The target is a PD(D/E)XK endonuclease domain-containing protein from Halobacteria.

Target sequence: MHPKDKGEKVEAAVLSSLVMRDIAVLTPFGENHRYDFVIEIDGSFYRLQCKTGRDEGDKIIFSTRSTGPSRTDLSTSDYDDDIDFFAVRTLTNDRVYLVSVDEASSNEMTLRTAPPGNNQSKGINWADEYTLERRLPQLSGA

Starting minibinder sequence: QELEFLARVLRRLKAGFPEEEQNGVRVELTKGGRRKTQPGPRITKSNFVAVVREFLEELEAER

Predicted complex (target, then binder):
Amino acid sequence: MHPKDKGEKVEAAVLSSLVMRDIAVLTPFGENHRYDFVIEIDGSFYRLQCKTGRDEGDKIIFSTRSTGPSRTDLSTSDYDDDIDFFAVRTLTNDRVYLVSVDEASSNEMTLRTAPPGNNQSKGINWADEYTLERRLPQLSGA
Amino acid sequence: QELEFLARVLRRLKAGFPEEEQNGVRVELTKGGRRKTQPGPRITKSNFVAVVREFLEELEAER
Repeated sequence: MHPKDKGEKVEAAVLSSLVMRDIAVLTPFGENHRYDFVIEIDGSFYRLQCKTGRDEGDKIIFSTRSTGPSRTDLSTSDYDDDIDFFAVRTLTNDRVYLVSVDEASSNEMTLRTAPPGNNQSKGINWADEYTLERRLPQLSGA
Repeated sequence: QELEFLARVLRRLKAGFPEEEQNGVRVELTKGGRRKTQPGPRITKSNFVAVVREFLEELEAER
């Protein structure tokens, strides 16, 4: 599967998940934006960049580096100011994860879906804490 | 296959918005200082479902 085709499929799946929850989605005009969608919740607007999650069975891994090269001038803006959330979806399940740019690691992030084989639980980002069901209500009170 | 169908829906939605609707949407996309105003199509459950229905009717007509 061509990488561009995967990205478009993920975008469409994220869109479907949002609109079926009665969240309006705005798409940017043109092609020079660091985000794929804007969502409106209670009068606030949030910029989303869709990411294809790699499903490894017990975890989902996605790249956080794609805040990069679609910008025309890096010296005039902060990369972290270009989006509010990563909207992460794998090709293998229908859940969407919403991860704040402030929560994300610098190059890639892991969301665990099953306990690790050792007893290490410290510092784990659990996928279930990032689902749309968990995160969208948190935005409604803002 | 399901994801491919959804990708076609998204492409149709992006291509199909009337120019007036596109030009009338102004979005402030910032938590602070000055930002670009970015007109763009507004996708809702209603117009998403309409496009899905249109595509399903096309598939049934081909059978």

All structures and binding effects described here come from computation, not from measurement.

The first design makes two changes to the starting binder, which serves as the baseline: L6->H in helix 1 and K45->Y in helix 2. Binder L6 rests against target A12 and S16, and binder K45 lies against target M20. The variant's predicted engagement with the target fades sharply. No reliable bound structure emerges, so its contacts are unknown. A polar histidine may be a poor substitute for leucine against the small side chains of the target helix, but the tyrosine could equally be responsible. Neither change is kept.

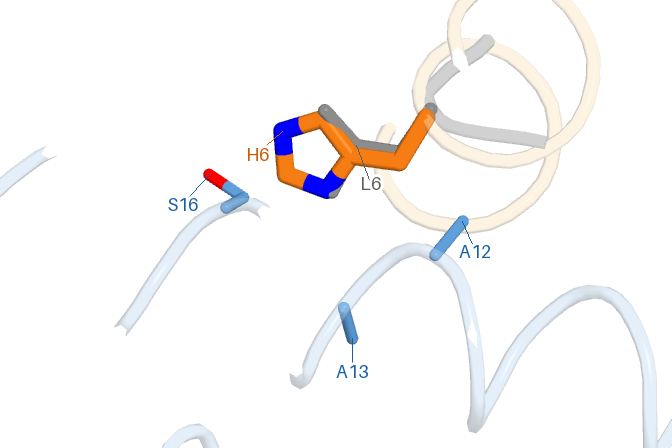
Binder L6->H beside target A12, A13 and S16, with the old side chain in gray, the new one in orange and target residues in blue. Throughout, dashed lines are the polar contacts of just the one model drawn; the text counts only contacts that most of the models share.

The binder is next changed by T30->K, at a position in strand 1 that has no consistent contact with the target. What follows for predicted binding is no net effect. The lysine finds no partner either, although nearby binder V27 comes to touch target V38. A long, charged side chain is probably tolerated because it can remain in solvent. The baseline keeps its threonine.

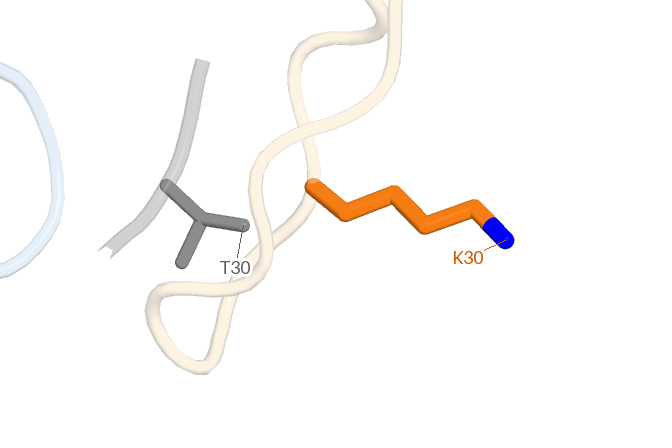
Binder T30->K, with the old binder laid onto the new pose and no target residue near enough to draw.

The change L29->P, also in strand 1, replaces a leucine that touches target V38 and R47. The binder bearing it is predicted to perform like the baseline. Proline makes no lasting contact, while binder V27 now reaches target R47. Proline lacks a backbone NH and usually suits strands poorly, so the result suggests that this edge of the interface can adjust, with the valine partly standing in. The change is not carried forward.

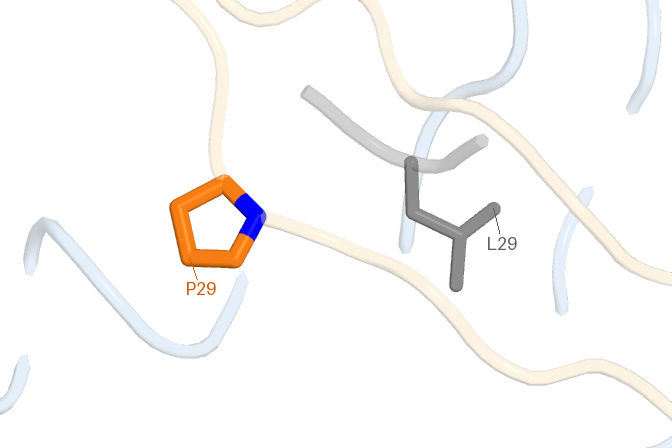
Binder L29->P, with the old binder superimposed on the new pose and no target residue within drawing range.

Near the start of helix 1, L3->Y puts an aromatic ring in place of a leucine that touches target K9. In the prediction, binding stays put. The tyrosine lies against target K9, A13 and L91, and it hydrogen bonds to target R89 and the backbone of target L91. Elsewhere, binder R42 loses contact with target L26. Hydrogen bonds at the rim of an interface often just replace bonds to water, which may be why the wider reach brings no advantage. The baseline is unchanged.

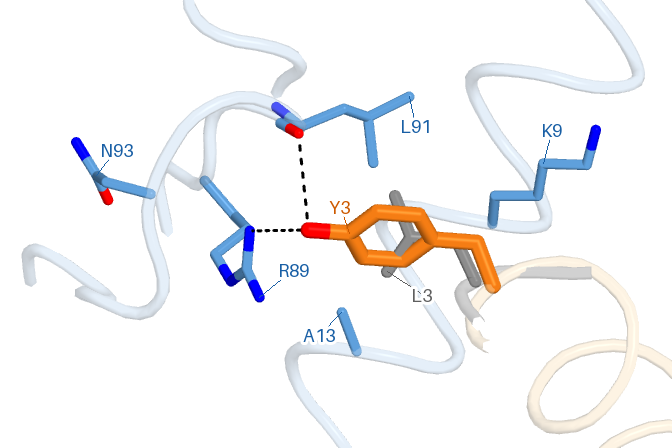
Binder L3->Y with target K9, A13, R89, L91 and N93.

Two changes in strand 2 come together, Q38->D and I43->V. Binder Q38 has no regular partner, whereas binder I43 nestles against target L15 and V25 and shares a backbone hydrogen bond with the latter. This variant's engagement with the target likely fades, and its bound position cannot be modelled with confidence. Valine is one carbon smaller than isoleucine and may underfill the hydrophobic site, though an effect of the new aspartate cannot be excluded. Both changes are dropped.

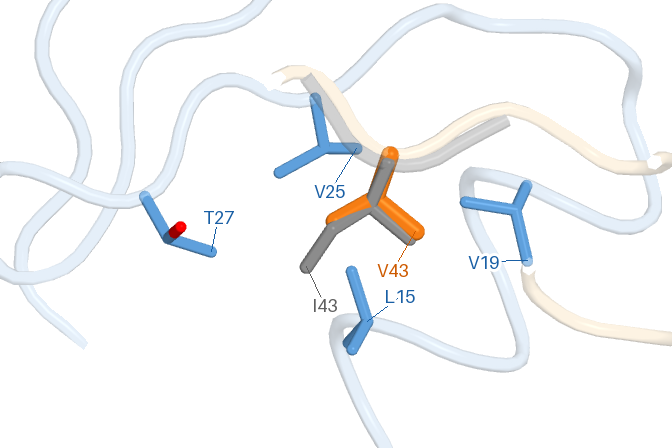
Binder I43->V with target L15, V19, V25 and T27.

In the same strand, the binder is changed by P41->K, where the proline only grazes target V25, L26 and T27. The computed consequence for binding is neither gain nor loss. The new residue forms a backbone hydrogen bond with target T27, plausibly because replacing proline frees an NH, and both it and binder P39 touch target F29. However, binder R42 slips off target L26, and binder I43 loses its packing against target V25. These effects may cancel, and the baseline stands.

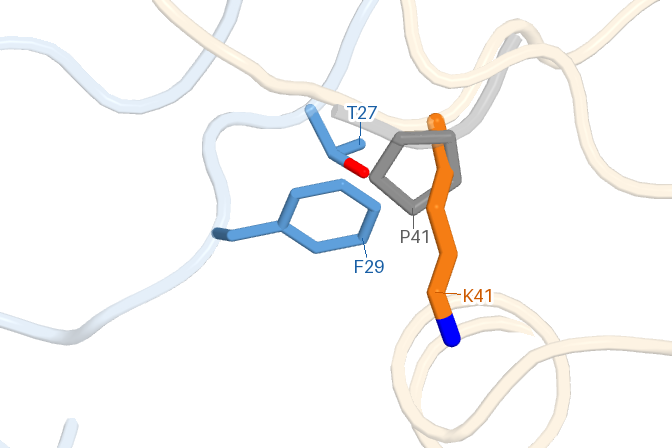
Binder P41->K with target T27 and F29.

The change F48->A removes a ring in helix 2 that spans target L15, S16, V19 and M20. The binder bearing it is predicted to underperform the baseline, and no dependable complex is obtained. Since this is the only change, the loss can be assigned to the position. A methyl group presumably cannot cover the broad, mostly hydrophobic patch that phenylalanine shields from water. The phenylalanine stays.

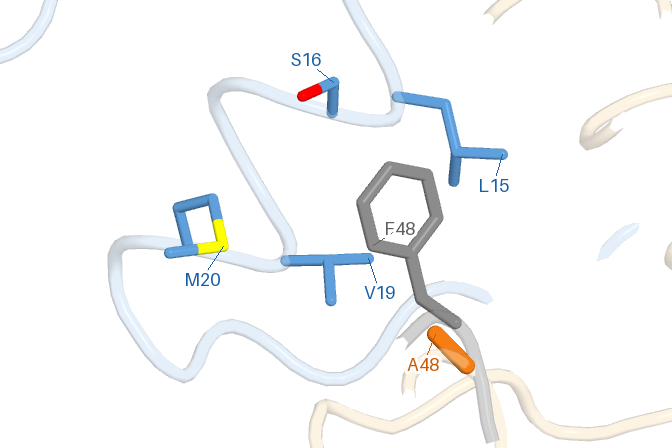
Binder F48->A with target L15, S16, V19 and M20.

Another design combines L13->V in helix 1 with I43->F in strand 2. Binder L13 just brushes target L15, while binder I43 sits against target L15 and V25. Predicted binding goes down steeply, and the binder's placement becomes uncertain. A rigid ring may be too bulky to fit while the strand keeps its backbone bond to target V25. The valine, which favors helices less than leucine does, may also contribute. Neither change is retained.

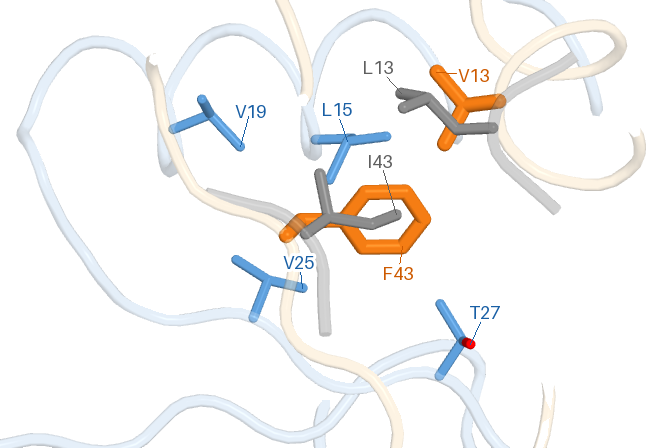
Binder I43->F and L13->V with target L15, V19, V25 and T27.

On its own, I43->K exchanges that same isoleucine, with its contacts to target L15 and V25, for a flexible, charged residue. The variant's modelled engagement with the target fades greatly, leaving no trustworthy structure to inspect. The likely cost is that of placing a charge among hydrophobic side chains. Together with the valine and phenylalanine designs, this suggests a site sensitive to both shape and polarity, although only lysine is tested alone. The baseline keeps isoleucine.

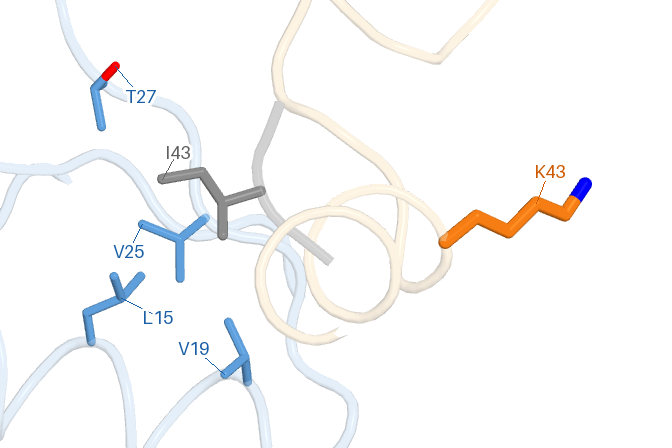
Binder I43->K, with the variant laid onto the earlier design's pose beside target L15, V19, V25 and T27.

The binder is then changed by L3->F in helix 1 and K31->A in strand 1. The leucine touches target K9, and the lysine has no persistent contact. What follows for binding is, by calculation, little difference. Phenylalanine reaches target K9, A13, R89 and L91, the alanine stays clear of the target, and binder V27 meets target V38. Meanwhile binder L10, I43 and F48 lose packing against target F37, V25 and L15, respectively. As with tyrosine, a ring at binder position 3 adds contact without evident benefit. Both changes are set aside.

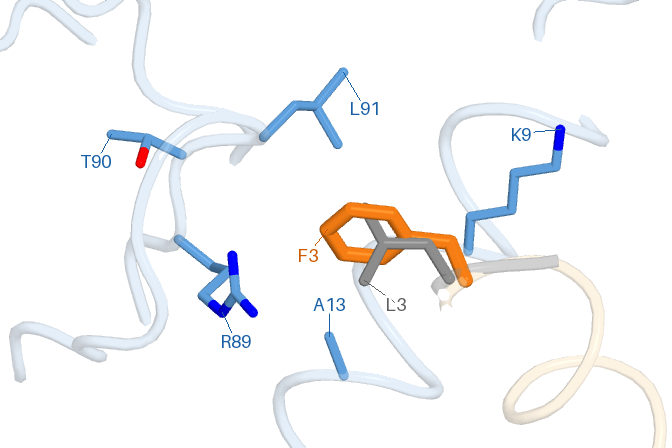
Binder L3->F with target K9, A13, R89, T90 and L91.

The change P39->L replaces a proline in strand 2 that has no settled contact with the target. The binder bearing it is predicted to outperform the baseline by a wide margin. Leucine settles against target L26, P28 and V38. In strand 1, binder T30 now hydrogen bonds with the backbone of target F45 and touches target Y46, while the salt bridge from binder K14 to target E11 is lost. The gain probably comes from covering a hydrophobic patch, perhaps helped by releasing the strand from proline's constraints. This design becomes the baseline.

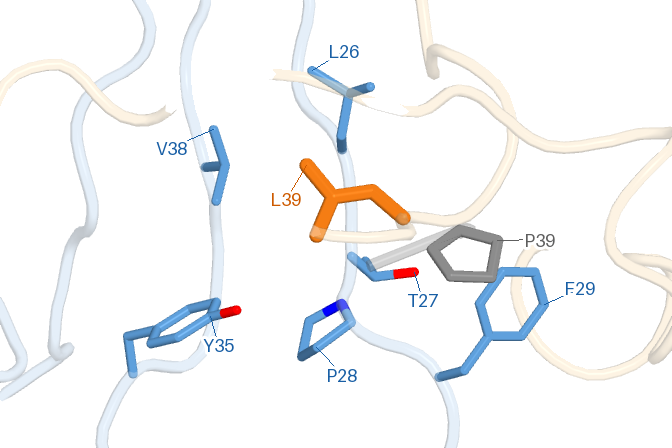
Binder P39->L with target L26, T27, P28, F29, Y35 and V38.

On this background, L10->R in helix 1 is paired with G40->L in strand 2. Binder L10 lies against target E11, A12 and L15, and binder G40 shares a backbone hydrogen bond with target T27. Expected binding goes down. Arginine keeps the old neighbors and adds salt bridges to target E8 and E11. Binder L40 covers target L26, P28 and V38, and the backbone bond to target T27 passes to binder P41. Binder F17 and Q38 gain contacts with target F29 and Y35, respectively, but binder T30 loses its hold on target F45 and Y46. Either a shifted strand or a charge beside target L15 could outweigh the additions. Neither change is adopted.

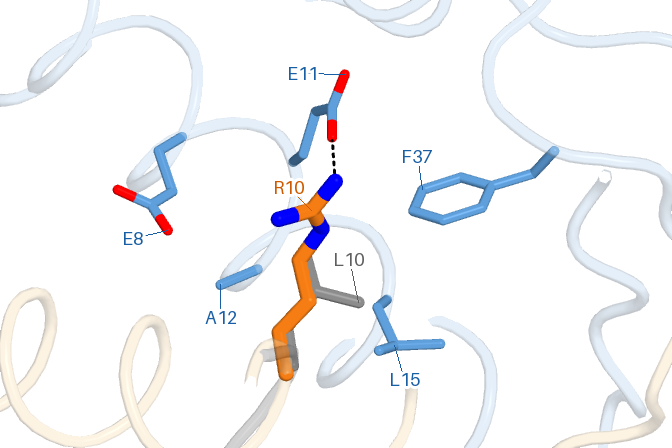
Binder L10->R with target E8, E11, A12, L15 and F37.

The next design joins G16->D in helix 1 to P41->I in strand 2. The glycine has no stable target contact, and the proline only skims target V25 and L26. The variant's engagement with the target is predicted to intensify. Isoleucine hydrogen bonds through its backbone to target T27 and leans on target F29, while the aspartate remains without a partner. Binder E19, in a loop, now touches target F29 and bonds to the backbone of target G30, and binder L6 reaches target A13. In exchange, binder L10 leaves target L15, and binder T30 loses its bonds to target F45.

Lysine at binder position 41 also bonds to target T27 without a predicted gain, so that bond alone seems an insufficient explanation. Isoleucine's preference for strands may matter, but so may the aspartate or the presence of binder L39. Both changes enter the new baseline.

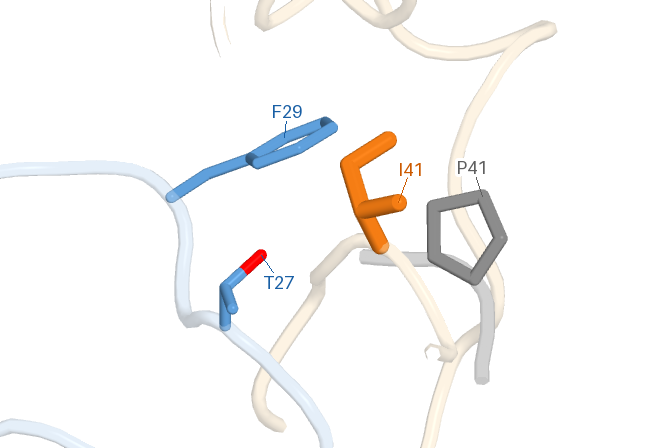
Binder P41->I with target T27 and F29.

The binder is now changed by F17->A, at a loop position with no regular target contact, and F48->Y, where the helix 2 ring covers target L15, S16, V19 and M20. What follows for predicted binding is impairment. Tyrosine keeps these neighbors except target M20, and the alanine only grazes target F29. Binder E19 loses target F29 and G30, and binder A7 loses target K9, although other contacts appear, including a restored salt bridge from binder K14 to target E11. The added hydroxyl may suit the hydrophobic patch poorly, or the loop may need its phenylalanine for support. The baseline remains as it is.

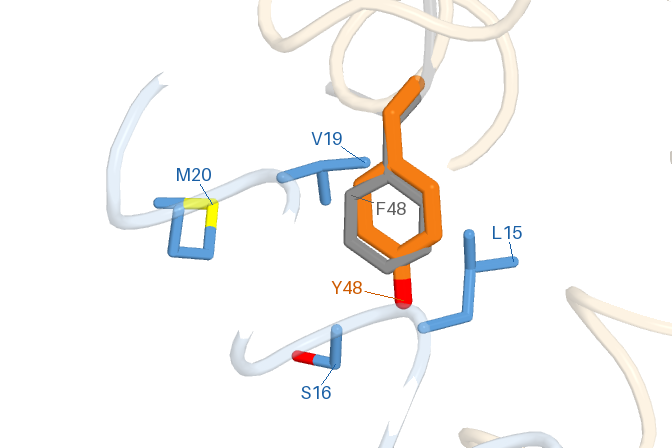
Binder F48->Y with target L15, S16, V19 and M20.

The change L10->R returns, this time with V27->I in strand 1. In the current baseline, binder L10 touches target E11 and A12, and binder V27 touches target L26 and F45. The binder bearing both changes is computed to underperform the baseline. Arginine forms a salt bridge with target E11 and reaches target L15, and isoleucine adds target V38, while binder R34 loses its salt bridge to target D81. Arginine is never tested alone, but its presence in two less favorable designs suggests that ion pairing does not repay partial burial of its charge. Both changes are discarded.

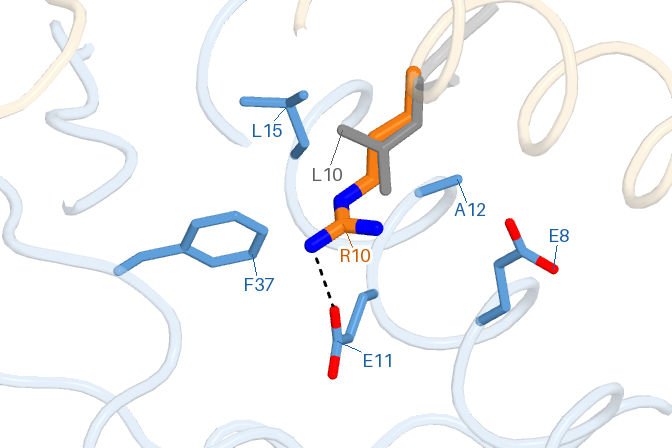
Binder L10->R beside target E8, E11, A12, L15 and F37.

In helix 1, A7->V enlarges an alanine that sits against target E8 and K9. Modelled binding goes down. Valine touches the same residues, but binder L3 loses target L91 and binder L6 loses target A13. The branched side chain may wedge the two helices slightly apart, and it is also less suited to a helix than alanine. The change is not kept.

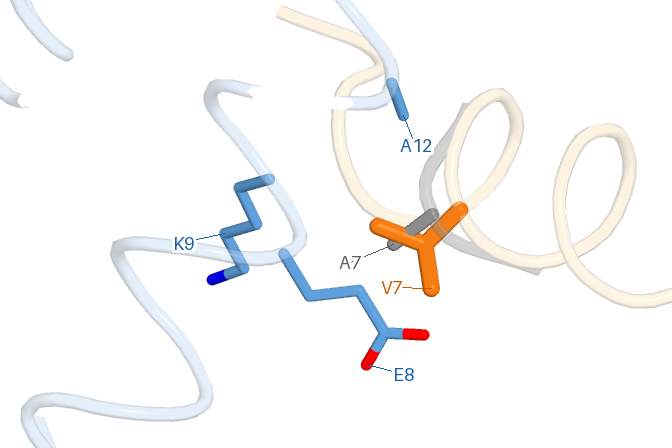
Binder A7->V with target E8, K9 and A12.

The best design overall carries G16->D, P39->L and P41->I. Its predicted binding is far better than that of the starting binder, and its interface is modelled with confidence.

Final sequence: QELEFLARVLRRLKADFPEEEQNGVRVELTKGGRRKTQLGIRITKSNFVAVVREFLEELEAER

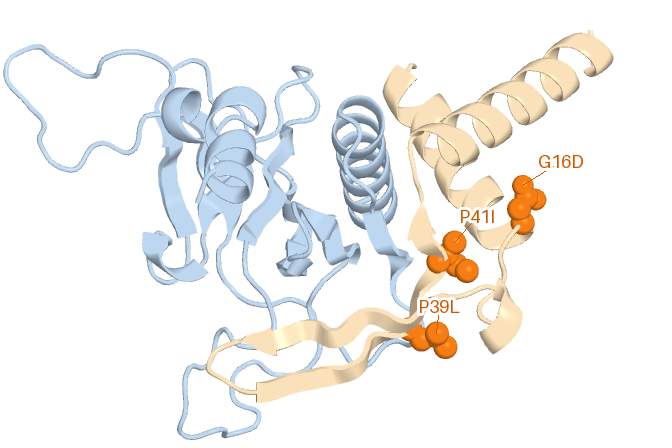
The whole final complex, with the target in pale blue, the binder in pale orange and the side chains that differ from the start as orange spheres.

The predictions favor a binder that pairs a strand with the target backbone at V25, T27 and F29 and lines that strand with aliphatic side chains. Leucine at binder position 39 is the one change shown to help on its own. It first covers target L26, P28 and V38, and in the final model it lies against target F29. Isoleucine is favored at binder position 43, against target L15, and also at position 41, where its effect is not separated from that of binder D16.

Against the target helix, the predictions favor phenylalanine at binder position 48 and a small alanine at 7, and less certainly leucines at 6 and 10. Salt bridges flank this core, from binder E4, R11 and R42 to target K9, E8 and E40, respectively, though their worth is untested. Binder positions 3, 29, 30 and 31 tolerate the substitutions tried in the starting design but gain nothing from them. The changes to avoid are a charge at binder position 43, loss of the ring at 48 and added bulk at 7. Evidence from paired changes also counts against resizing binder position 43, or placing histidine at 6, arginine at 10 or tyrosine at 48.